The site on this target, an SRPBCC domain-containing protein from Brevundimonas, poses a mixed chemical problem. Greasy side chains, which favor burial, lie beside charged ones, which need water or a polar partner. An 81-residue helical minibinder has to accommodate both.

Target sequence: MAIRIEHRIGVAATTERVWEIIADLERWGEWNPLHPEASGRIAIGGTLDLVERLDGEPDRRAQVRVPDWTPETQLIWDDKRGFMARSRRYFELEPLGEGAGCVLANGEIFEGWRGEDWAAARRRKLRAAYEAVNEAIKARAES

Starting binder sequence: LLFDIALKYSDEEDEKEVKDLIKLMKKYSKNKKFQELVKDFEKNAKGADKDEMWEVMSKFFRQFMDLVKEDIAENGGPNFQ

The target offers Phe83, Met84 and Gly112 on loops, Lys80, Gly82, Arg86 and Glu111 on strands, and Trp113, Arg114 and Glu116 in helical structure. Every structure and binding effect here is computed, not measured. Each step makes substitutions in the template, the best binder so far, and is compared with it.

Does changing the binder's Glu17 to Phe and Ser58 to Asn leave binding intact? Yes, and it is predicted to improve it. On helix 2, Phe17 gives up glutamate's salt bridge to the target's Arg114 and hydrogen bond to the Phe83 backbone, and packs against both residues. On helix 4, Ser58 only grazes the target, whereas Asn58 rests against Met84, Gly112 and Trp113 and hydrogen-bonds to the Trp113 backbone. Either could explain the gain, and both enter the template.

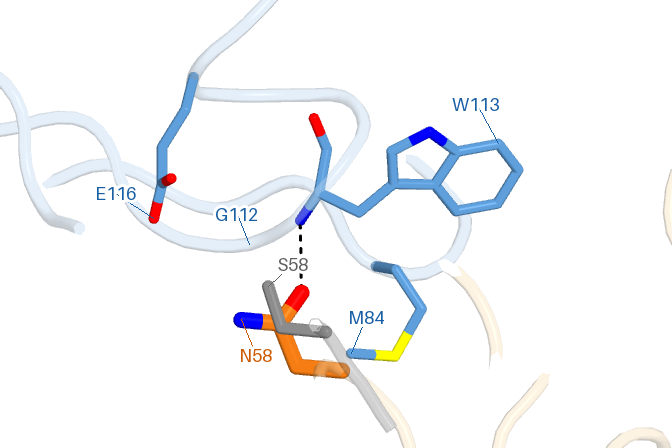
Ser58 to Asn near Met84, Gly112 and Trp113, with the old side chain gray, the new one orange and target residues blue. Here and below, any dashes link polar atoms that lie close in one sampled model; the discussion ignores those that don't recur across predictions.

Is the binder with Phe17 to Asp and Trp54 to Asp stronger, weaker or unchanged? Much weaker in prediction, with no reliable placement on the target. In the template, Trp54 on helix 4 spans the target's Met84, Arg86, Glu111 and Gly112. Trading two aromatic side chains for small acids probably removes too much packing, though the blame cannot be divided. The template stays.

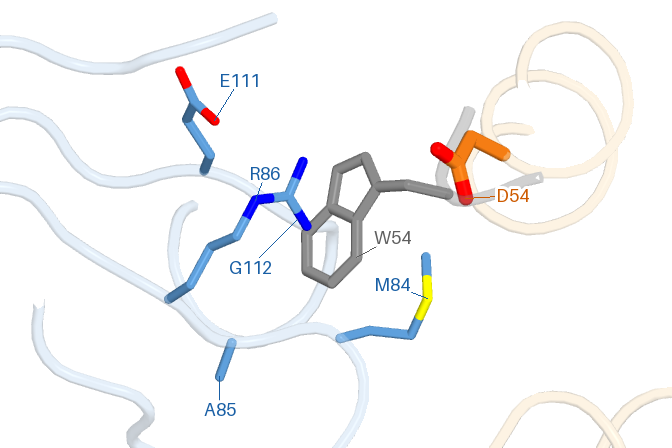
Trp54 to Asp, with the target's Met84, Arg86, Glu111 and Gly112.

Is the Leu21 to Lys variant predicted to bind more strongly? No, it appears to bind more weakly. Leu21, on helix 2, nestles against the target's Phe83 and Trp113, while lysine only brushes Trp113. A charged tip likely suits this greasy spot poorly. A new salt bridge from the binder's Asp14 to the target's Arg114 does not compensate, and leucine stays.

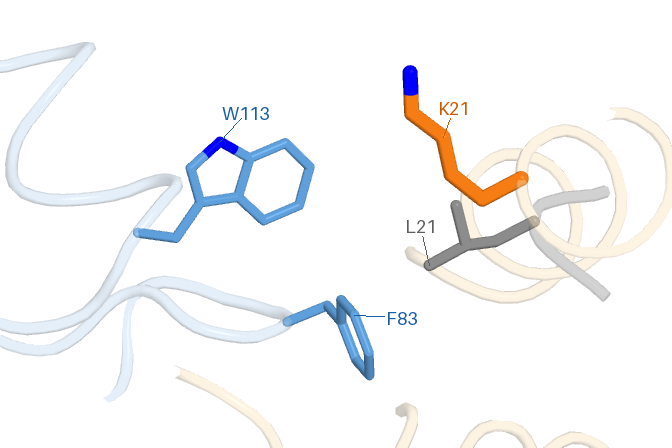
Leu21 to Lys, with the target's Phe83 and Trp113.

Does the Phe61 to Met variant still hold onto the target as well as before? Yes, about as well, by prediction. Both side chains reach from helix 4 to the target's Phe83 and Trp113, suggesting that nonpolar bulk matters more here than a ring. The binder's Ala6 also gains packing on Phe83, and Asp14 pairs with Arg114. With no clear benefit, the template keeps Phe61.

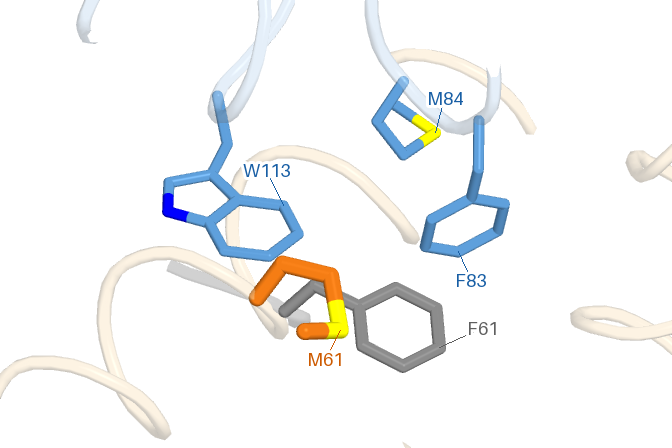
Phe61 to Met, with the target's Phe83, Met84 and Trp113.

Do Phe17 to Tyr and Arg62 to Asn improve complementarity with the target? No, predicted binding worsens. Tyr17 covers the target's Phe83 and Arg114 as phenylalanine does. Asn62, on helix 4, still touches Trp113 but loses arginine's salt bridges to Glu116 and Asp117. Leaving those acids without a partner may be the cost, but the added hydroxyl at 17 could also matter. Neither is kept.

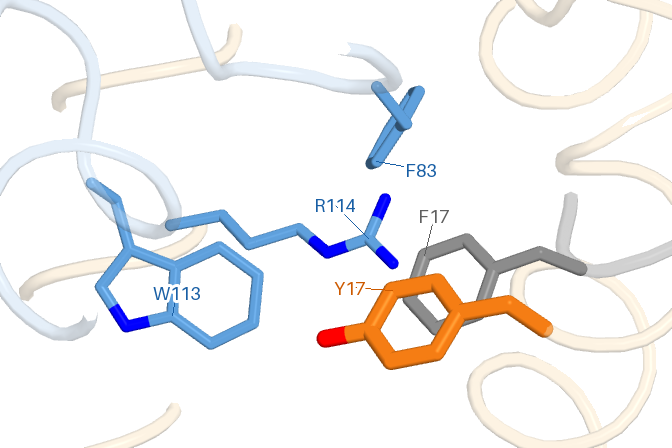
Phe17 to Tyr, with the target's Phe83, Trp113 and Arg114.

Does the binder gain or lose affinity with Ala6 to Met and Tyr9 to Met? It gains predicted affinity. Both positions lie on helix 1 and previously just skim the target's Phe83. The longer Met6 now packs against that ring, while Met9 lightly touches Phe83 and Met84. Fuller enclosure of Phe83 is a plausible reason, although the two are not tested apart. Both join the template.

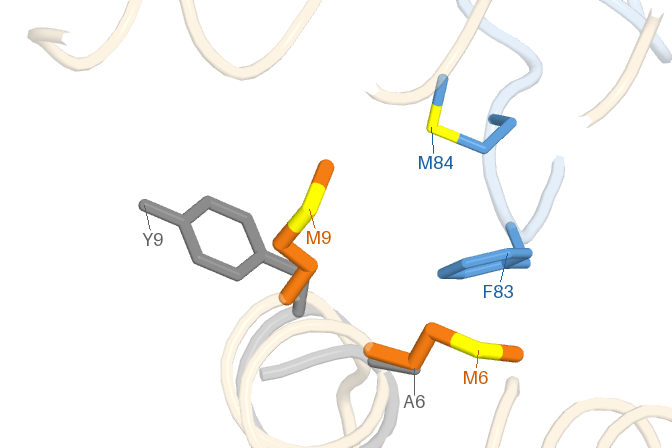
Ala6 to Met and Tyr9 to Met, with the target's Phe83 and Met84.

Does changing Trp54 to Gln and Asn58 to Leu leave binding intact? No, it severely impairs predicted binding, and the model finds no trustworthy complex. Glutamine lacks the broad face that tryptophan lays over the target's Met84 and its neighbors, and leucine's side chain cannot hydrogen-bond to the Trp113 backbone. Either loss could be responsible, and the template is unchanged.

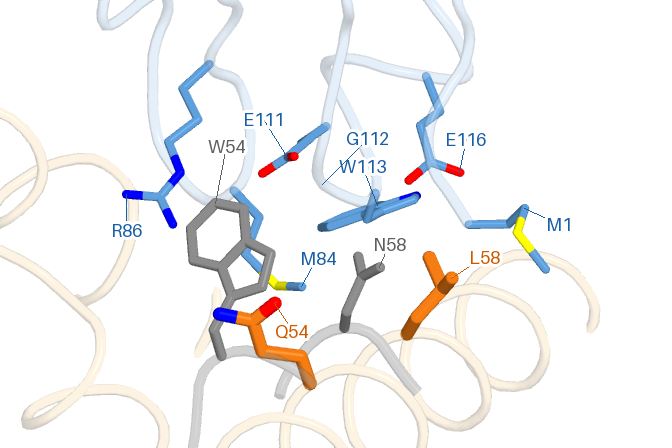
Trp54 to Gln and Asn58 to Leu, with target residues including Met84, Arg86, Gly112 and Trp113.

Which bin fits Asp51 to Glu together with Glu55 to Lys: stronger binder, weaker binder or no change? Stronger binder, as computed. Neither original helix 4 residue has a lasting contact with the target. Glu51, one carbon longer than aspartate, reaches the target's Arg86 and forms a salt bridge. Lys55 still makes no stable contact, but its reversed charge could act indirectly. The pair is carried forward.

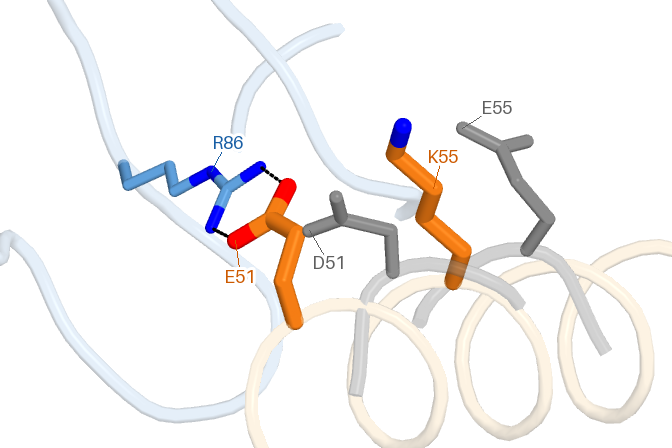
Asp51 to Glu and Glu55 to Lys, with the target's Arg86.

Is the Asn58 to Tyr variant predicted to bind more strongly? No, it appears weaker. Tyrosine keeps contact with the target's Met84 and Gly112, adds packing on Trp113 and Glu116, and hydrogen-bonds to Glu116. However, the bond to the Trp113 backbone disappears, and amid other shifts the binder's Phe17 leaves Phe83. A compact fit to the backbone seems worth more than wider contact, so Asn58 remains.

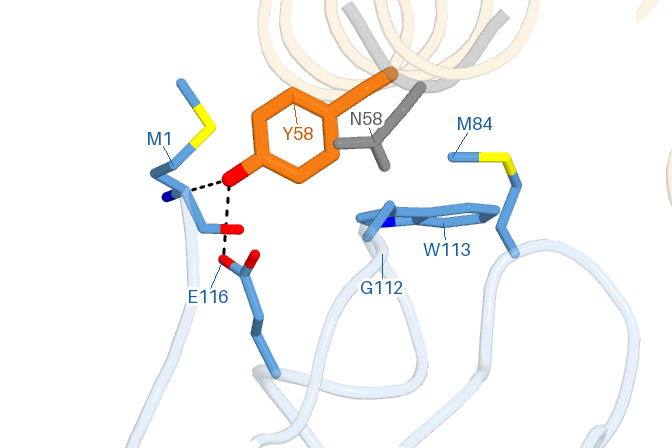
Asn58 to Tyr, with the target's Met84, Gly112, Trp113 and Glu116.

With Leu21 to Lys and Glu51 to Asp, does the binder hold on as well as before? No, it is predicted to hold on far less well. Lys21 lies against the target's Trp113 but loses Phe83, and the shorter Asp51 no longer reaches Arg86. Lys21 is already unfavorable alone, and the broken salt bridge plausibly adds to the damage. Both are discarded.

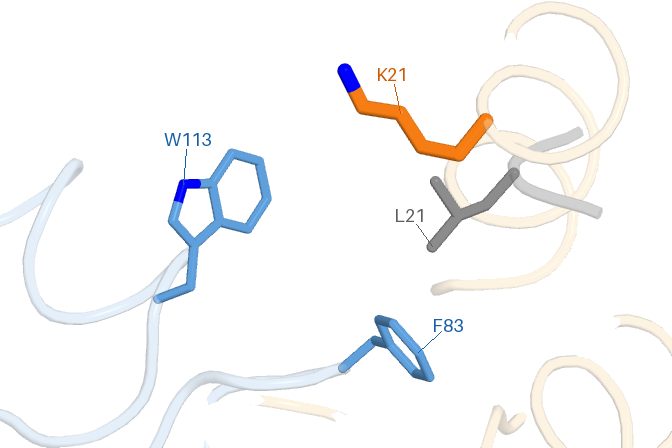
Leu21 to Lys, with the target's Phe83 and Trp113.

Does Met57 to Phe improve complementarity at the interface? No, modelled binding worsens sharply. Either side chain packs from helix 4 against the target's Met84, and the binder's Phe61 even gains a contact there, so the contacts do not explain the drop. A rigid ring may fit badly where a flexible chain can adapt. Met57 is retained.

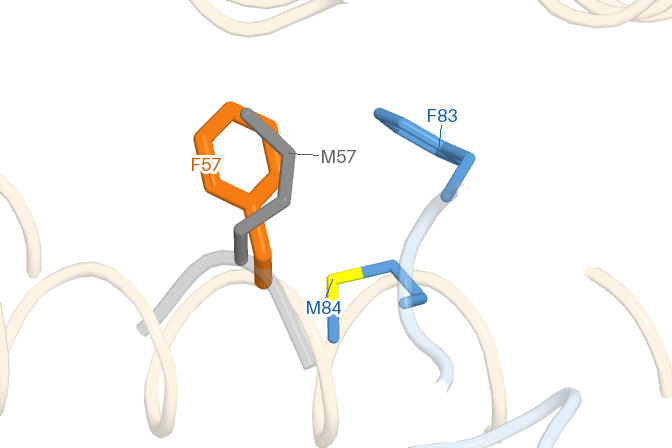
Met57 to Phe, with the target's Phe83 and Met84.

Does the variant with Asp14 to Gln and Val18 to Leu gain or lose affinity? It loses a great deal of predicted affinity, and its position on the target becomes uncertain. In the template's helix 2, Asp14 sits against the target's Gly82 and Phe83 and hydrogen-bonds to the Phe83 backbone, while Val18 touches the same phenylalanine. Longer side chains may crowd this loop, and the lost charge may matter too. The template keeps both originals.

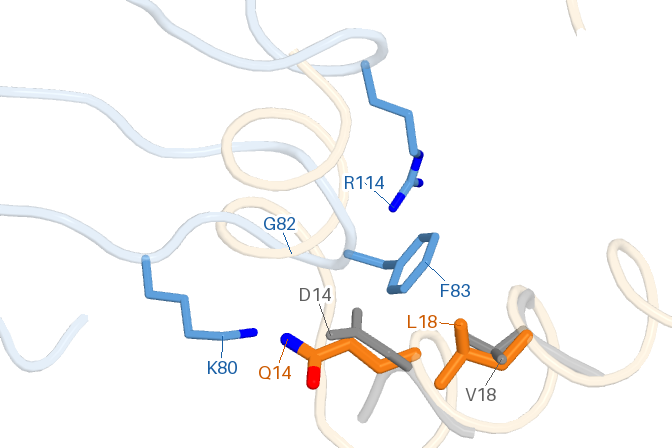
Asp14 to Gln and Val18 to Leu, laid onto the earlier design's pose, with the target's Lys80, Gly82, Phe83 and Arg114.

Does Arg62 to Tyr leave binding intact? Yes, and predicted binding improves. Tyrosine surrenders the salt bridges to the target's Glu116 and Asp117, but still packs on Trp113 and hydrogen-bonds to Glu116. Elsewhere in the binder, Met9 settles onto Phe83, Phe17 leaves it, and Asp14 pairs with Arg114. An aromatic ring with a polar tip may serve this boundary between greasy and acidic surface better than a charge does. Tyr62 enters the template.

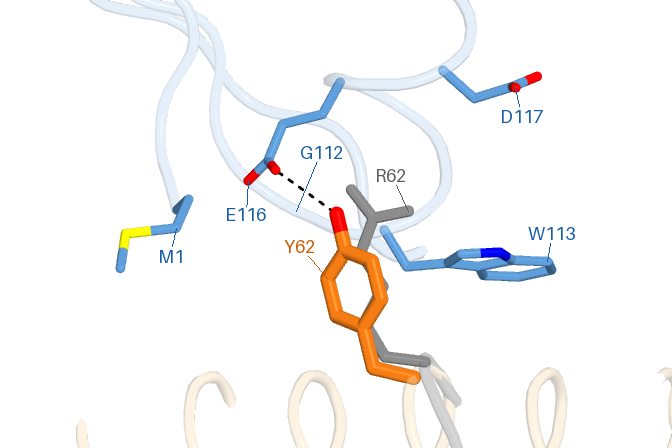
Arg62 to Tyr, with the target's Trp113, Glu116 and Asp117.

Do Glu51 to Tyr and Asn58 to Asp make a stronger binder, a weaker binder or no difference? A weaker binder, in prediction. Tyr51 loses the salt bridge to the target's Arg86 and finds no lasting replacement. Asp58 preserves the hydrogen bond to the Trp113 backbone but puts a negative charge near Glu116. Lost attraction and new repulsion could both contribute, and neither substitution is adopted.

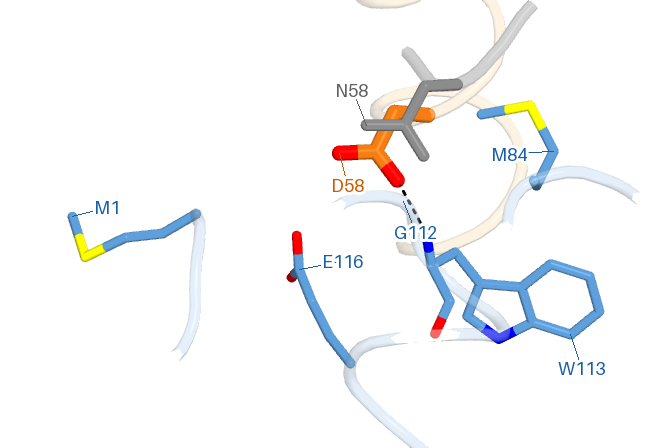
Asn58 to Asp, with the target's Met84, Gly112, Trp113 and Glu116.

Is the Tyr62 to Ala variant predicted to bind more strongly? No, it appears to bind more weakly. Alanine is too short to keep either the packing on the target's Trp113 or the hydrogen bond to Glu116. This suggests that tyrosine contributes through its own contacts, so it stays.

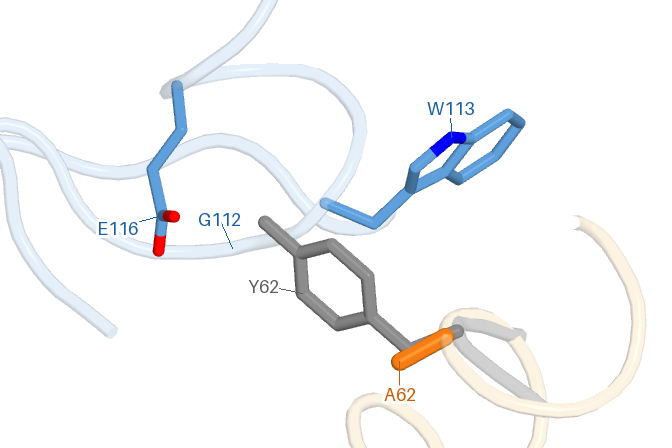
Tyr62 to Ala, with the target's Gly112, Trp113 and Glu116.

With Met6 to Leu and Tyr62 to Ala, does the binder still hold on as well? No, its predicted hold is far weaker. Ala62 again loses the target's Trp113 and Glu116. Leu6 still packs on Phe83, but the binder's Met9 slips off that ring and Trp54 loses Glu111. Since the drop exceeds that of Ala62 alone, leucine appears to add a cost, perhaps because its branched shape fits less well. Neither is kept.

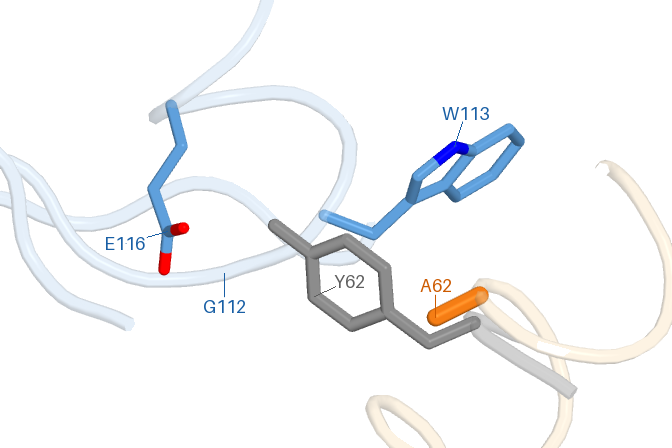
Tyr62 to Ala, with the target's Gly112, Trp113 and Glu116.

The best design overall is the template completed by Arg62 to Tyr, which also carries Met6, Met9, Phe17, Glu51, Lys55 and Asn58. It has a confidently modelled interface and is predicted to bind far better than the starting design.

Final binder sequence: LLFDIMLKMSDEEDEKFVKDLIKLMKKYSKNKKFQELVKDFEKNAKGADKEEMWKVMNKFFYQFMDLVKEDIAENGGPNFQ

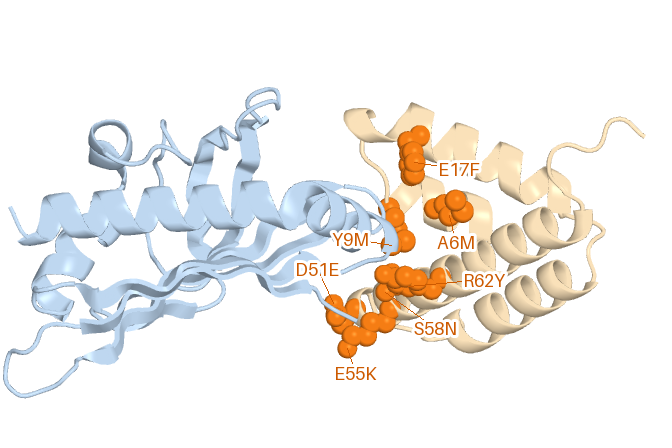
The whole final complex, with the target pale blue, the binder pale orange and side chains that differ from the start as orange spheres.

The predictions favor a nonpolar cradle for the target's Phe83 and Trp113. The binder's Met6, Met9 and Val18 meet Phe83, Phe17 and Met65 meet Trp113, and Leu21 and Phe61 touch both, with methionine about equally acceptable at 61. Beside the target's Met84, they favor flexible Met57 and broad Trp54, although Trp54 is only ever replaced alongside another residue.

Around this core, the predictions favor well-placed polar groups on the binder: Asp14 at the Phe83 backbone and Arg114, compact and neutral Asn58 at the Trp113 backbone, Glu51 long enough to reach Arg86, and Tyr62 spanning Trp113 and Glu116. They disfavor lysine at 21, rings at 57 or 58, alanine at 62 and probably leucine at 6. With less certainty, since these come from paired substitutions, they also disfavor smaller polar residues at 54, lengthening 14 and 18 together, and an acid at 58 beside the target's Glu116.